The starting design was a 120-residue nanobody directed at a response regulatory domain-containing protein from Bacteroidota, possibly a single domain of it. All structures here were computed, and every change in binding was a prediction from the modelled interface, never a measurement.

Target: MVLIDDDSLTNIINKRIIQMVNTTIEVVVFTDIEAAEIFLKTADQSGDYLILLDVNFPFSSGWEFLENYQQFHIQSKVIVLSSSIDTYDRDKARKYSMVVDYITKPLSLEMVKEMLYA

Starting nanobody: QVQLQESGGGLVQPGGSLRLSCAASGLTSSPLVSSWYRQAPGKERELVATTKGFGGSIQYADSVKGRFTISRDNAKNTVSLQMNSLKPEDTAVYYCNLGTLSNFKYSDYWGQGTQVTVSS

Structure prediction before any mutation:
């Protein structure tokens, strides 16, 4: 899995929850969109990742990742995480074909179990 | 192995209704994304309706809004498309597309298609 969130504490918590469900899953964490794009450009050869993307960055938009998705030949699917129930962000996320779900933070153990055992 | 079977297609007069159904077998997890696409002769395949995510977010193509309704039954691994007020322009082969998330990996599957013909 790839976690993209500018909040390093959120990334730590989410990584731990994911690893509680599956101790062997690779979890790669980025606090910077550009670093995540560079990693995925070379590592995402066959869509083998699941990307959890926070779109609420204080100095940039996580939406920029979705806009650049095709340019970097990223093939893995995206779940958008947001701290807001704002219908505008949900409606915006719905329009991106690579986005398969929109989830309000915090990430729960039950949500992660559905990703593993569903 | 995963198999998708569409049903409910056929010939119908303009203004009529059809209900398409897609049944999945061999799935190890419930679909995260369930979609209907269509392809008319000489045209590209287009999205008609989709339901995404664990909360079931729904999107329709503008050309079918208010006339078509997508629904799913995760217990039976089926997705349906209710098509009302059908027009000749809706004539196409309709394809079911189901996406699953298992072990943090997304996989998608396609049906073989069902013909819908709207003609007097």
């Amino acid at each position: 899995m790839v976690l993209i969130d500018d909040d390093s504490l959120t990334n730590i918590i989410n990584k731990r929850i994911i690893q509680m469900v599956n101790t062997t899953i690779e979890v790669v964490v980025f606090t910077d969109i550009e670093a995540a794009e560079i990693f995925l450009k070379t590592a995402d050869q066959s869509g083998d990742y699941l990307i959890l993307l926070d779109v609420n960055f204080p100095f940039s938009s996580g939406w920029e990742f979705l806009e650049n998705y095709q340019q970097f030949h990223i093939q893995s699917k995206v779940i958008v995480l947001s701290s807001s129930i704002d219908t505008y962000d949900r409606d915006k996320a719905r329009k991106y074909s690579m986005v398969v779900d929109y989830i309000t933070k915090p990430l729960s153990l039950e949500m992660v179990k559905e990703m593993l055992y569903a | 192995q995963v198999q998708l079977q569409e049903s409910g297609g056929g010939l119908v007069q303009p203004g009529g209704s059809l209900r398409l159904s897609c049944a999945a077998s061999g799935l190890t997890s419930s679909p995260l994304v369930s979609s209907w696409y269509r392809q008319a002769p000489g045209k590209e395949r287009e999205l008609v309706a989709t339901t995404k995510g664990f909360g079931g977010s729904i999107q329709y193509a503008d050309s079918v809004k208010g006339r078509f309704t997508i629904s799913r039954d995760n217990a039976k691994n089926t997705v349906s498309l209710q098509m009302n007020s059908l027009k000749p322009e809706d004539t196409a082969v309709y394809y079911c597309n189901l996406g699953t998330l298992s072990n943090f990996k997304y996989s998608d599957y396609w049906g073989q298609g069902t013909q819908v013909t709207v003609s007097s």

With each chain numbered sequentially, CDR1 residues L32 and V33 rested on target V100, while CDR2 lay along the target stretch from R94 to D101. From CDR3, F104 reached a largely hydrophobic patch that included target I18, I25, V112 and L116. Each step edited the parent sequence, meaning the best design up to that point.

## Step 1: positions 52 and 102

With K52->S + S102->Y, the binder was expected to bind less tightly. In CDR2, K52 had donated hydrogen bonds to the backbone of target R94, Y96 and V99, whereas S102 in CDR3 only grazed target M115 and L116. The variant could not be placed reliably. Serine probably lacked lysine's reach, although either edit could have been responsible. The parent sequence was kept.

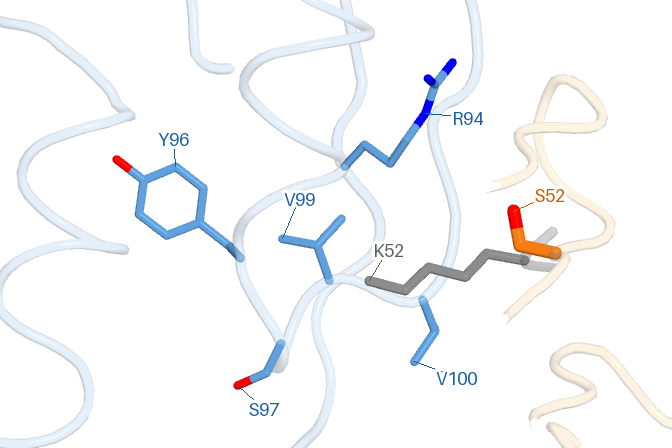
K52->S near target R94, Y96 and V99, with the variant laid onto the earlier pose, the old side chain gray, the new one orange and target residues blue. These views use one predicted model apiece and draw its polar contacts as dashes; the discussion ignores those that don't recur across predictions.

## Step 2: position 106

The Y106->F variant was assessed next, and its predicted binding was weaker than that of the parent sequence. Y106 in CDR3 had leaned against target K77 and V100. Phenylalanine kept the ring but gave no dependable pose, suggesting that the hydroxyl mattered even though no hydrogen bond had been seen. Tyrosine stayed.

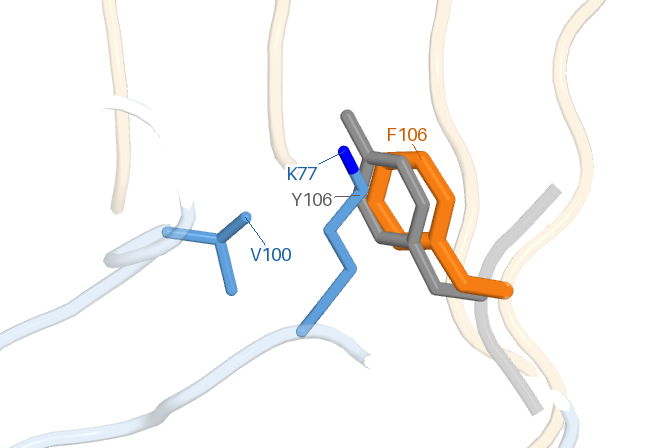
Y106->F beside target K77 and V100.

## Step 3: positions 52 and 102

Against the parent sequence, K52->W + S102->G likely lost on binding and was dropped. No trustworthy pose emerged. Tryptophan could not supply the charged tip that K52 offered to the target backbone, but glycine may also have loosened CDR3, so the cause remained open.

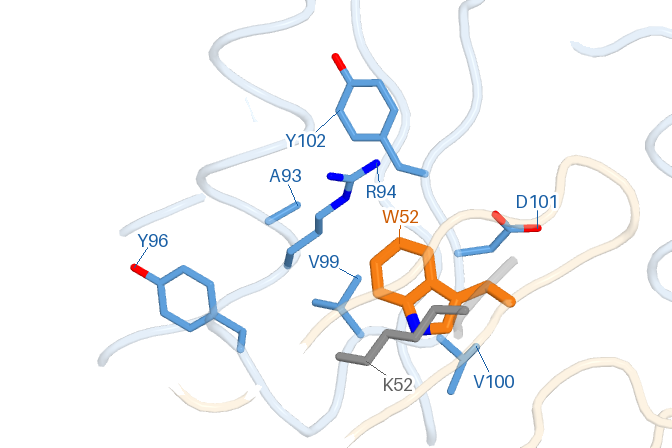
K52->W near target R94, Y96, V99 and V100.

## Step 4: position 54

With F54->H, the binder was expected to bind more tightly. In CDR2, F54 had bonded to target D101 through its backbone and laid its ring against target E114. Histidine kept the backbone bond and added hydrogen bonds to both acids, so a polar ring seemed better suited to this site. Binder S29 and S57 lost their bonds to target A118 and R94, but the edit was carried forward.

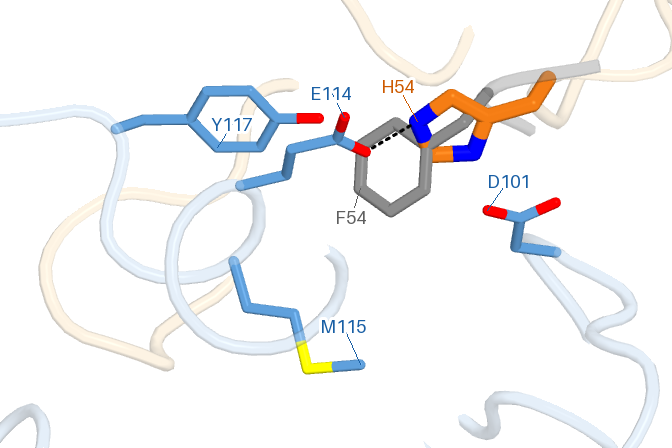
F54->H beside target D101 and E114.

## Step 5: position 32

For the L32->A variant, computed binding was far weaker than that of the parent sequence. L32 had covered target V100 and D101, and with alanine the binder found no convincing placement. A methyl group was probably too small to fill that space or support the neighbouring loops. Leucine was retained.

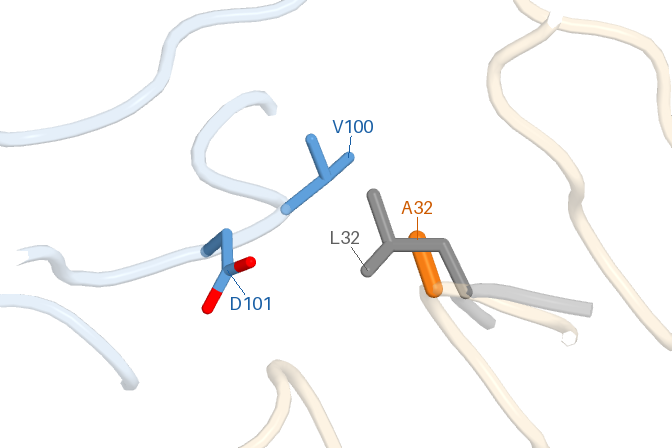
L32->A beside target V100 and D101.

## Step 6: position 54

Against the parent sequence, H54->Y likely lost on binding by a wide margin. The pose became uncertain, and the edit was discarded. Tyrosine can form hydrogen bonds too, but its hydroxyl lies farther out than histidine's nitrogens and may have been misplaced for target D101 and E114.

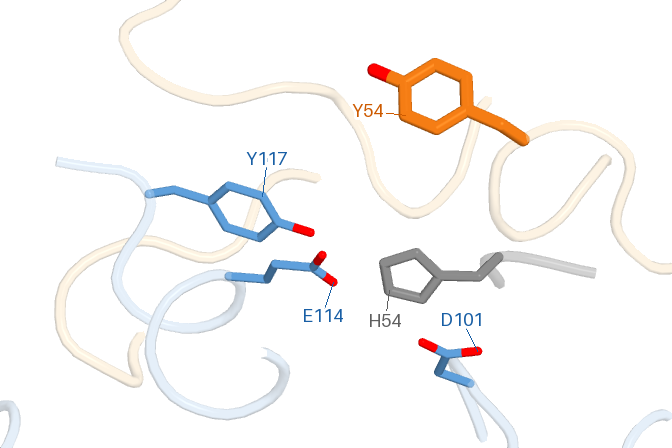
H54->Y near target D101 and E114, with the variant laid onto the earlier pose.

## Step 7: position 32

With L32->I, the binder was expected to bind about as tightly as before. Isoleucine still lay against target D101, though no longer firmly against V100. Unlike alanine, it preserved leucine's hydrophobic bulk, which seemed sufficient here. The parent sequence was unchanged.

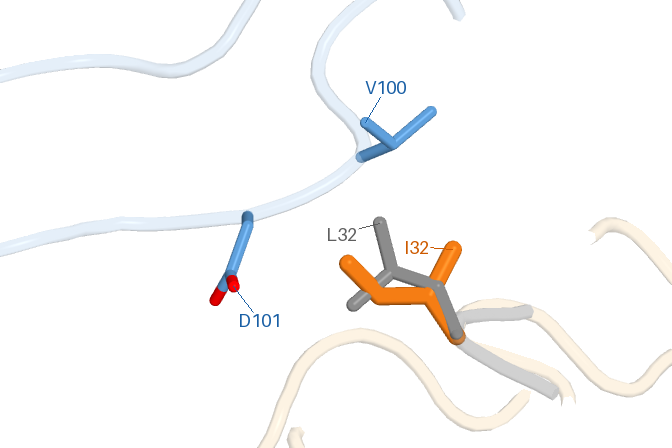
L32->I beside target V100 and D101.

## Step 8: positions 57 and 101

The S57->W + L101->A variant had stronger predicted binding than the parent sequence. In CDR2, S57 had only brushed target R94, but tryptophan spread across target A93, R94, V99, D101 and Y102. In CDR3, A101 gave up leucine's contacts with target L50 and M115 and met L116 instead.

Binder N103 and F104 gained backbone bonds to target Y117 and L116, while K52 traded its bond to target R94 for one to S97. The broad indole ring was a plausible source of the gain, but neither edit was tested alone. Both were carried forward.

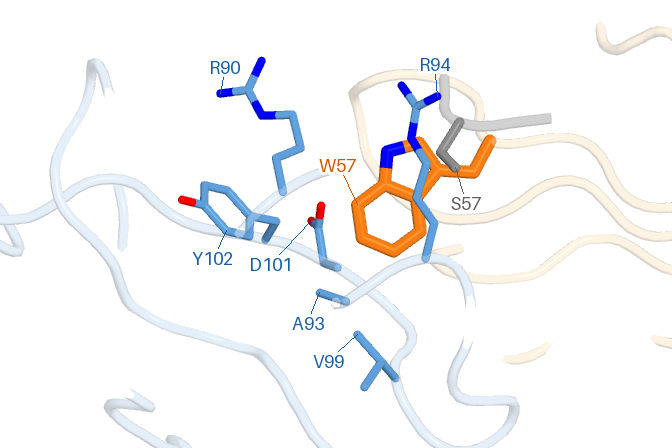
S57->W among target A93, R94, V99, D101 and Y102.

## Step 9: position 28

Against the parent sequence, T28->L likely tied on binding and was not adopted. Both side chains at this CDR1 position only skimmed target A118, so the extra hydrophobic surface apparently had little to cover.

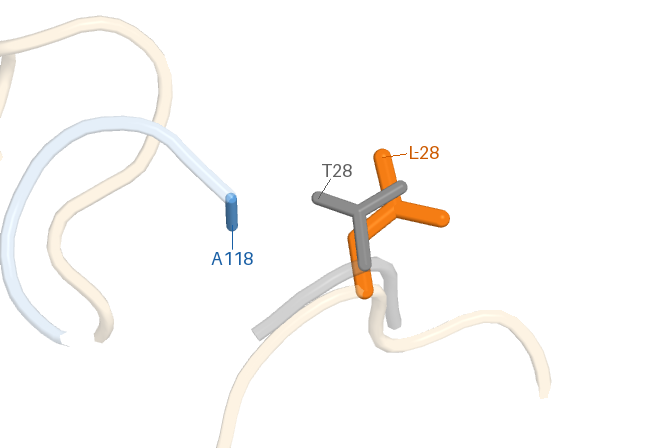
T28->L near target A118.

## Step 10: position 106

With Y106->L, the binder was expected to bind far less tightly. Y106 had rested along target K77, and leucine left the model without a reliable pose. Together with the phenylalanine result, this suggested that a plain hydrophobic group could not replace tyrosine's ring and polar tip. Y106 remained.

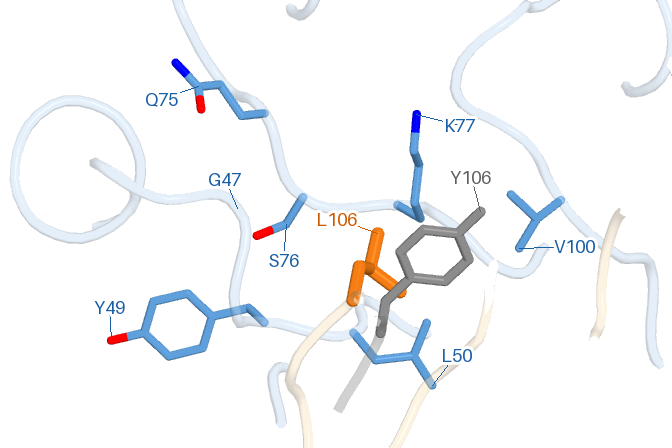
Y106->L near target K77 and V100, with the variant laid onto the earlier pose.

## Step 11: positions 54 and 57

For the H54->F + W57->D variant, predicted binding was far weaker than that of the parent sequence. F54 lost histidine's hydrogen bonds to target D101 and moved onto much of the surface that W57 had covered, while D57 touched only target R94. Binder G53 also lost its backbone bond to target V100. CDR2 appeared to have slipped out of alignment, though the blame could not be divided. Neither edit was kept.

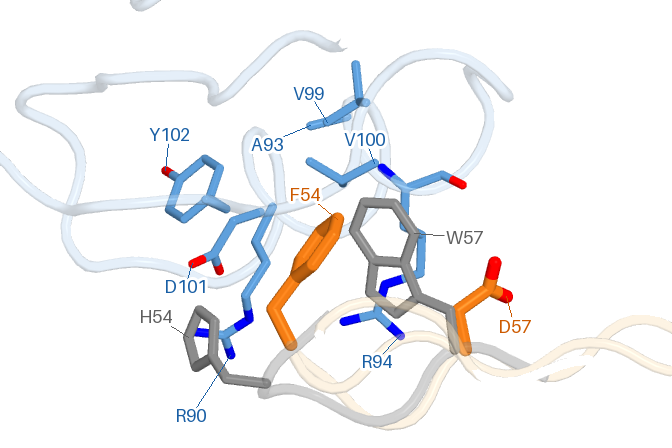
H54->F + W57->D near target R94, V100, D101 and Y102, with the old binder laid onto the new pose.

## Step 12: position 53

Against the parent sequence, G53->R likely lost heavily on binding and was set aside. Arginine formed salt bridges with target D101 and E114, but glycine's backbone bond to target V100 disappeared, as did the H54 backbone bond and W57 contact with target D101. The new charge pairs apparently could not make up for disturbing the close fit of CDR2.

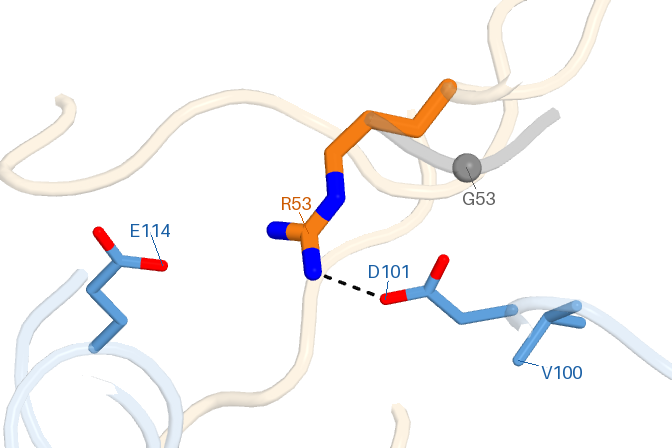
G53->R beside target V100, D101 and E114.

## Step 13: position 32

With L32->I, now on a parent sequence carrying W57 and A101, the binder was expected to bind more tightly. Both leucine and isoleucine made only glancing contact around target V100 and D101, so local contacts did not explain the gain. Elsewhere, H54 settled against target M115 and S102 bonded to the backbone of target Y117, while A101 left target L116. The effect may have been indirect, and I32 was carried forward.

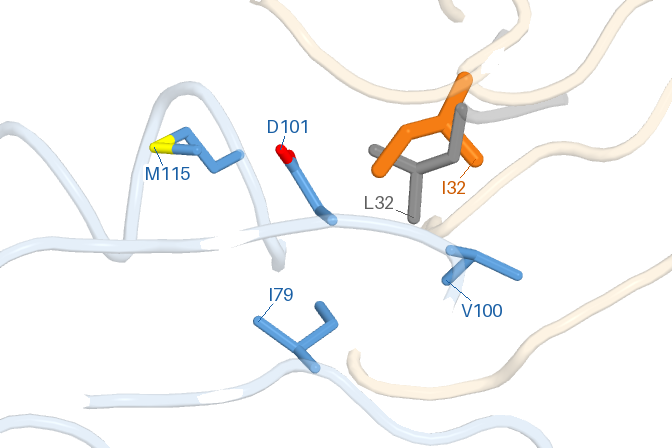
L32->I near target I79, V100, D101 and M115.

## Step 14: positions 55 and 101

The G55->D + A101->L variant had stronger computed binding than the parent sequence. In CDR2, G55 had made no lasting contact, whereas aspartate formed a salt bridge with target R94, despite lying near the similarly negative target D101. The restored leucine reached target L50 and L116, which alanine had scarcely met.

K52 exchanged its bond to target S97 for bonds to the R94 and Y96 backbone, and W57 left target V99 and D101 while bonding to D91. Charge pairing, hydrophobic filling or both could have helped, and both edits were carried forward.

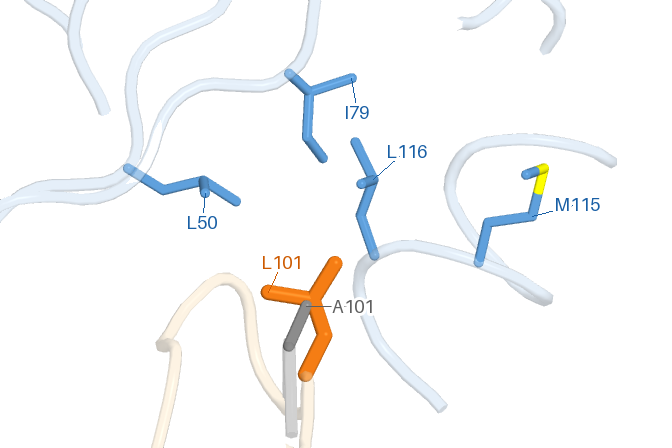
A101->L among target L50, I79, M115 and L116.

## Step 15: position 30

Against the parent sequence, S30->R likely tied on binding. Neither side chain at this CDR1 position held any contact with the target, so the added charge presumably had no partner. Serine stayed.

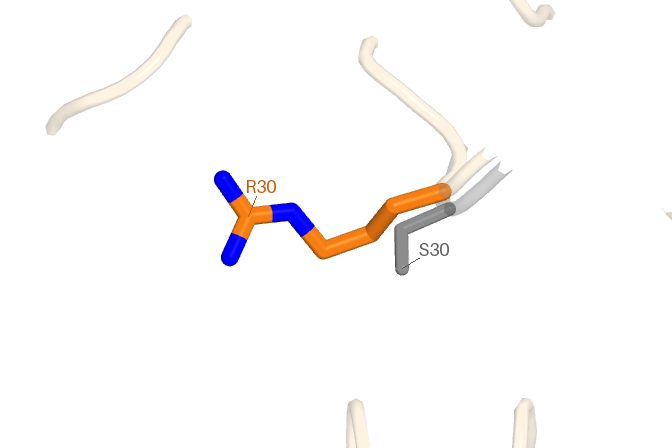
S30->R, with no target residue close enough to be drawn.

## Step 16: positions 54 and 102

With H54->Y + S102->R, the binder was expected to bind far less tightly. Y54 lost histidine's bonds to target D101 and its contact with M115, while R102 lost serine's bond to the backbone of target A118. Binder N103 also parted from target Y117, and F104 from target V21. Tyrosine was the likelier cause, having fared badly alone in an earlier parent sequence. Both edits were dropped.

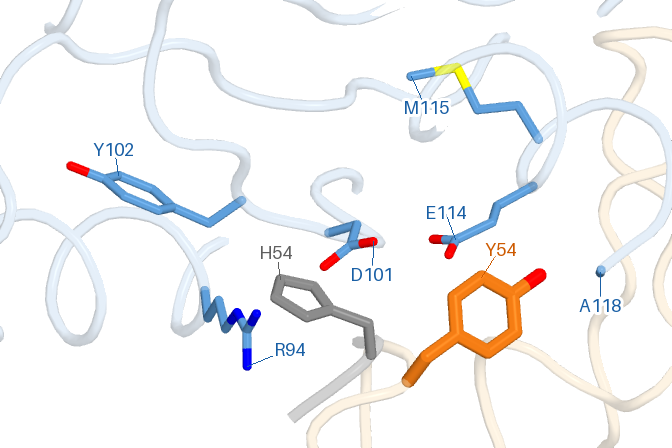
H54->Y near target D101, E114, M115 and A118.

## Step 17: positions 29 and 102

For the S29->G + S102->R variant, predicted binding was on par with that of the parent sequence, which was kept. Position 29 in CDR1 stayed in faint contact with target A118. R102 again lacked serine's bond to that residue, which therefore seemed dispensable, reinforcing the suspicion that tyrosine had caused the previous loss.

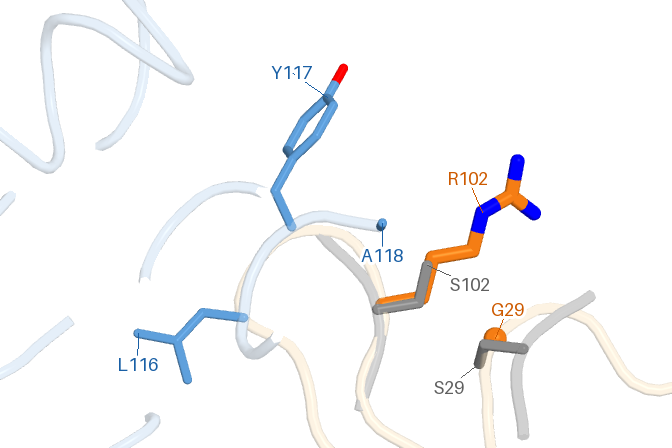
S102->R + S29->G near target L116, Y117 and A118.

## The resulting design

The best design came from step 14 and differed from the start by L32->I + F54->H + G55->D + S57->W. It was predicted to bind far more tightly than the starting nanobody, with a confidently modelled interface.

Final nanobody: QVQLQESGGGLVQPGGSLRLSCAASGLTSSPIVSSWYRQAPGKERELVATTKGHDGWIQYADSVKGRFTISRDNAKNTVSLQMNSLKPEDTAVYYCNLGTLSNFKYSDYWGQGTQVTVSS

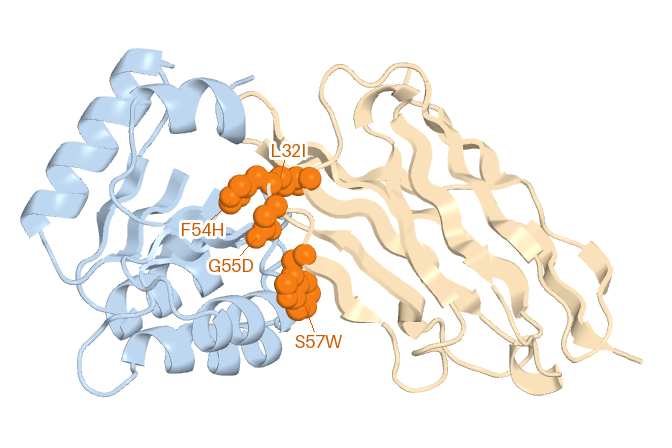
The whole final complex, with the target pale blue, the binder pale orange and side chains that differ from the start as orange spheres.

The predictions favored a CDR2 fitted closely to the target: lysine at 52 to reach the backbone of R94, Y96 and V99, glycine at 53 against V100, and histidine at 54 to bond with D101. Aspartate at 55 and tryptophan at 57 suited the region around target R94, although each arrived with another edit.

In CDR3, the models favored tyrosine at 106 beside target K77 and accommodated leucine at 101 against target L50 and L116. N103 and F104, never edited, supplied backbone bonds to the target's last helix and aromatic cover for its hydrophobic patch. In CDR1, position 32 called for a bulky aliphatic side chain, preferably isoleucine in the later background, while edits at 28 to 30 made little difference.

The predictions argued against alanine at 32, tyrosine at 54, phenylalanine or leucine at 106 and, less certainly, replacing K52. They also disfavored arginine at 53, where new salt bridges came at the expense of the backbone bonds between CDR2 and the target.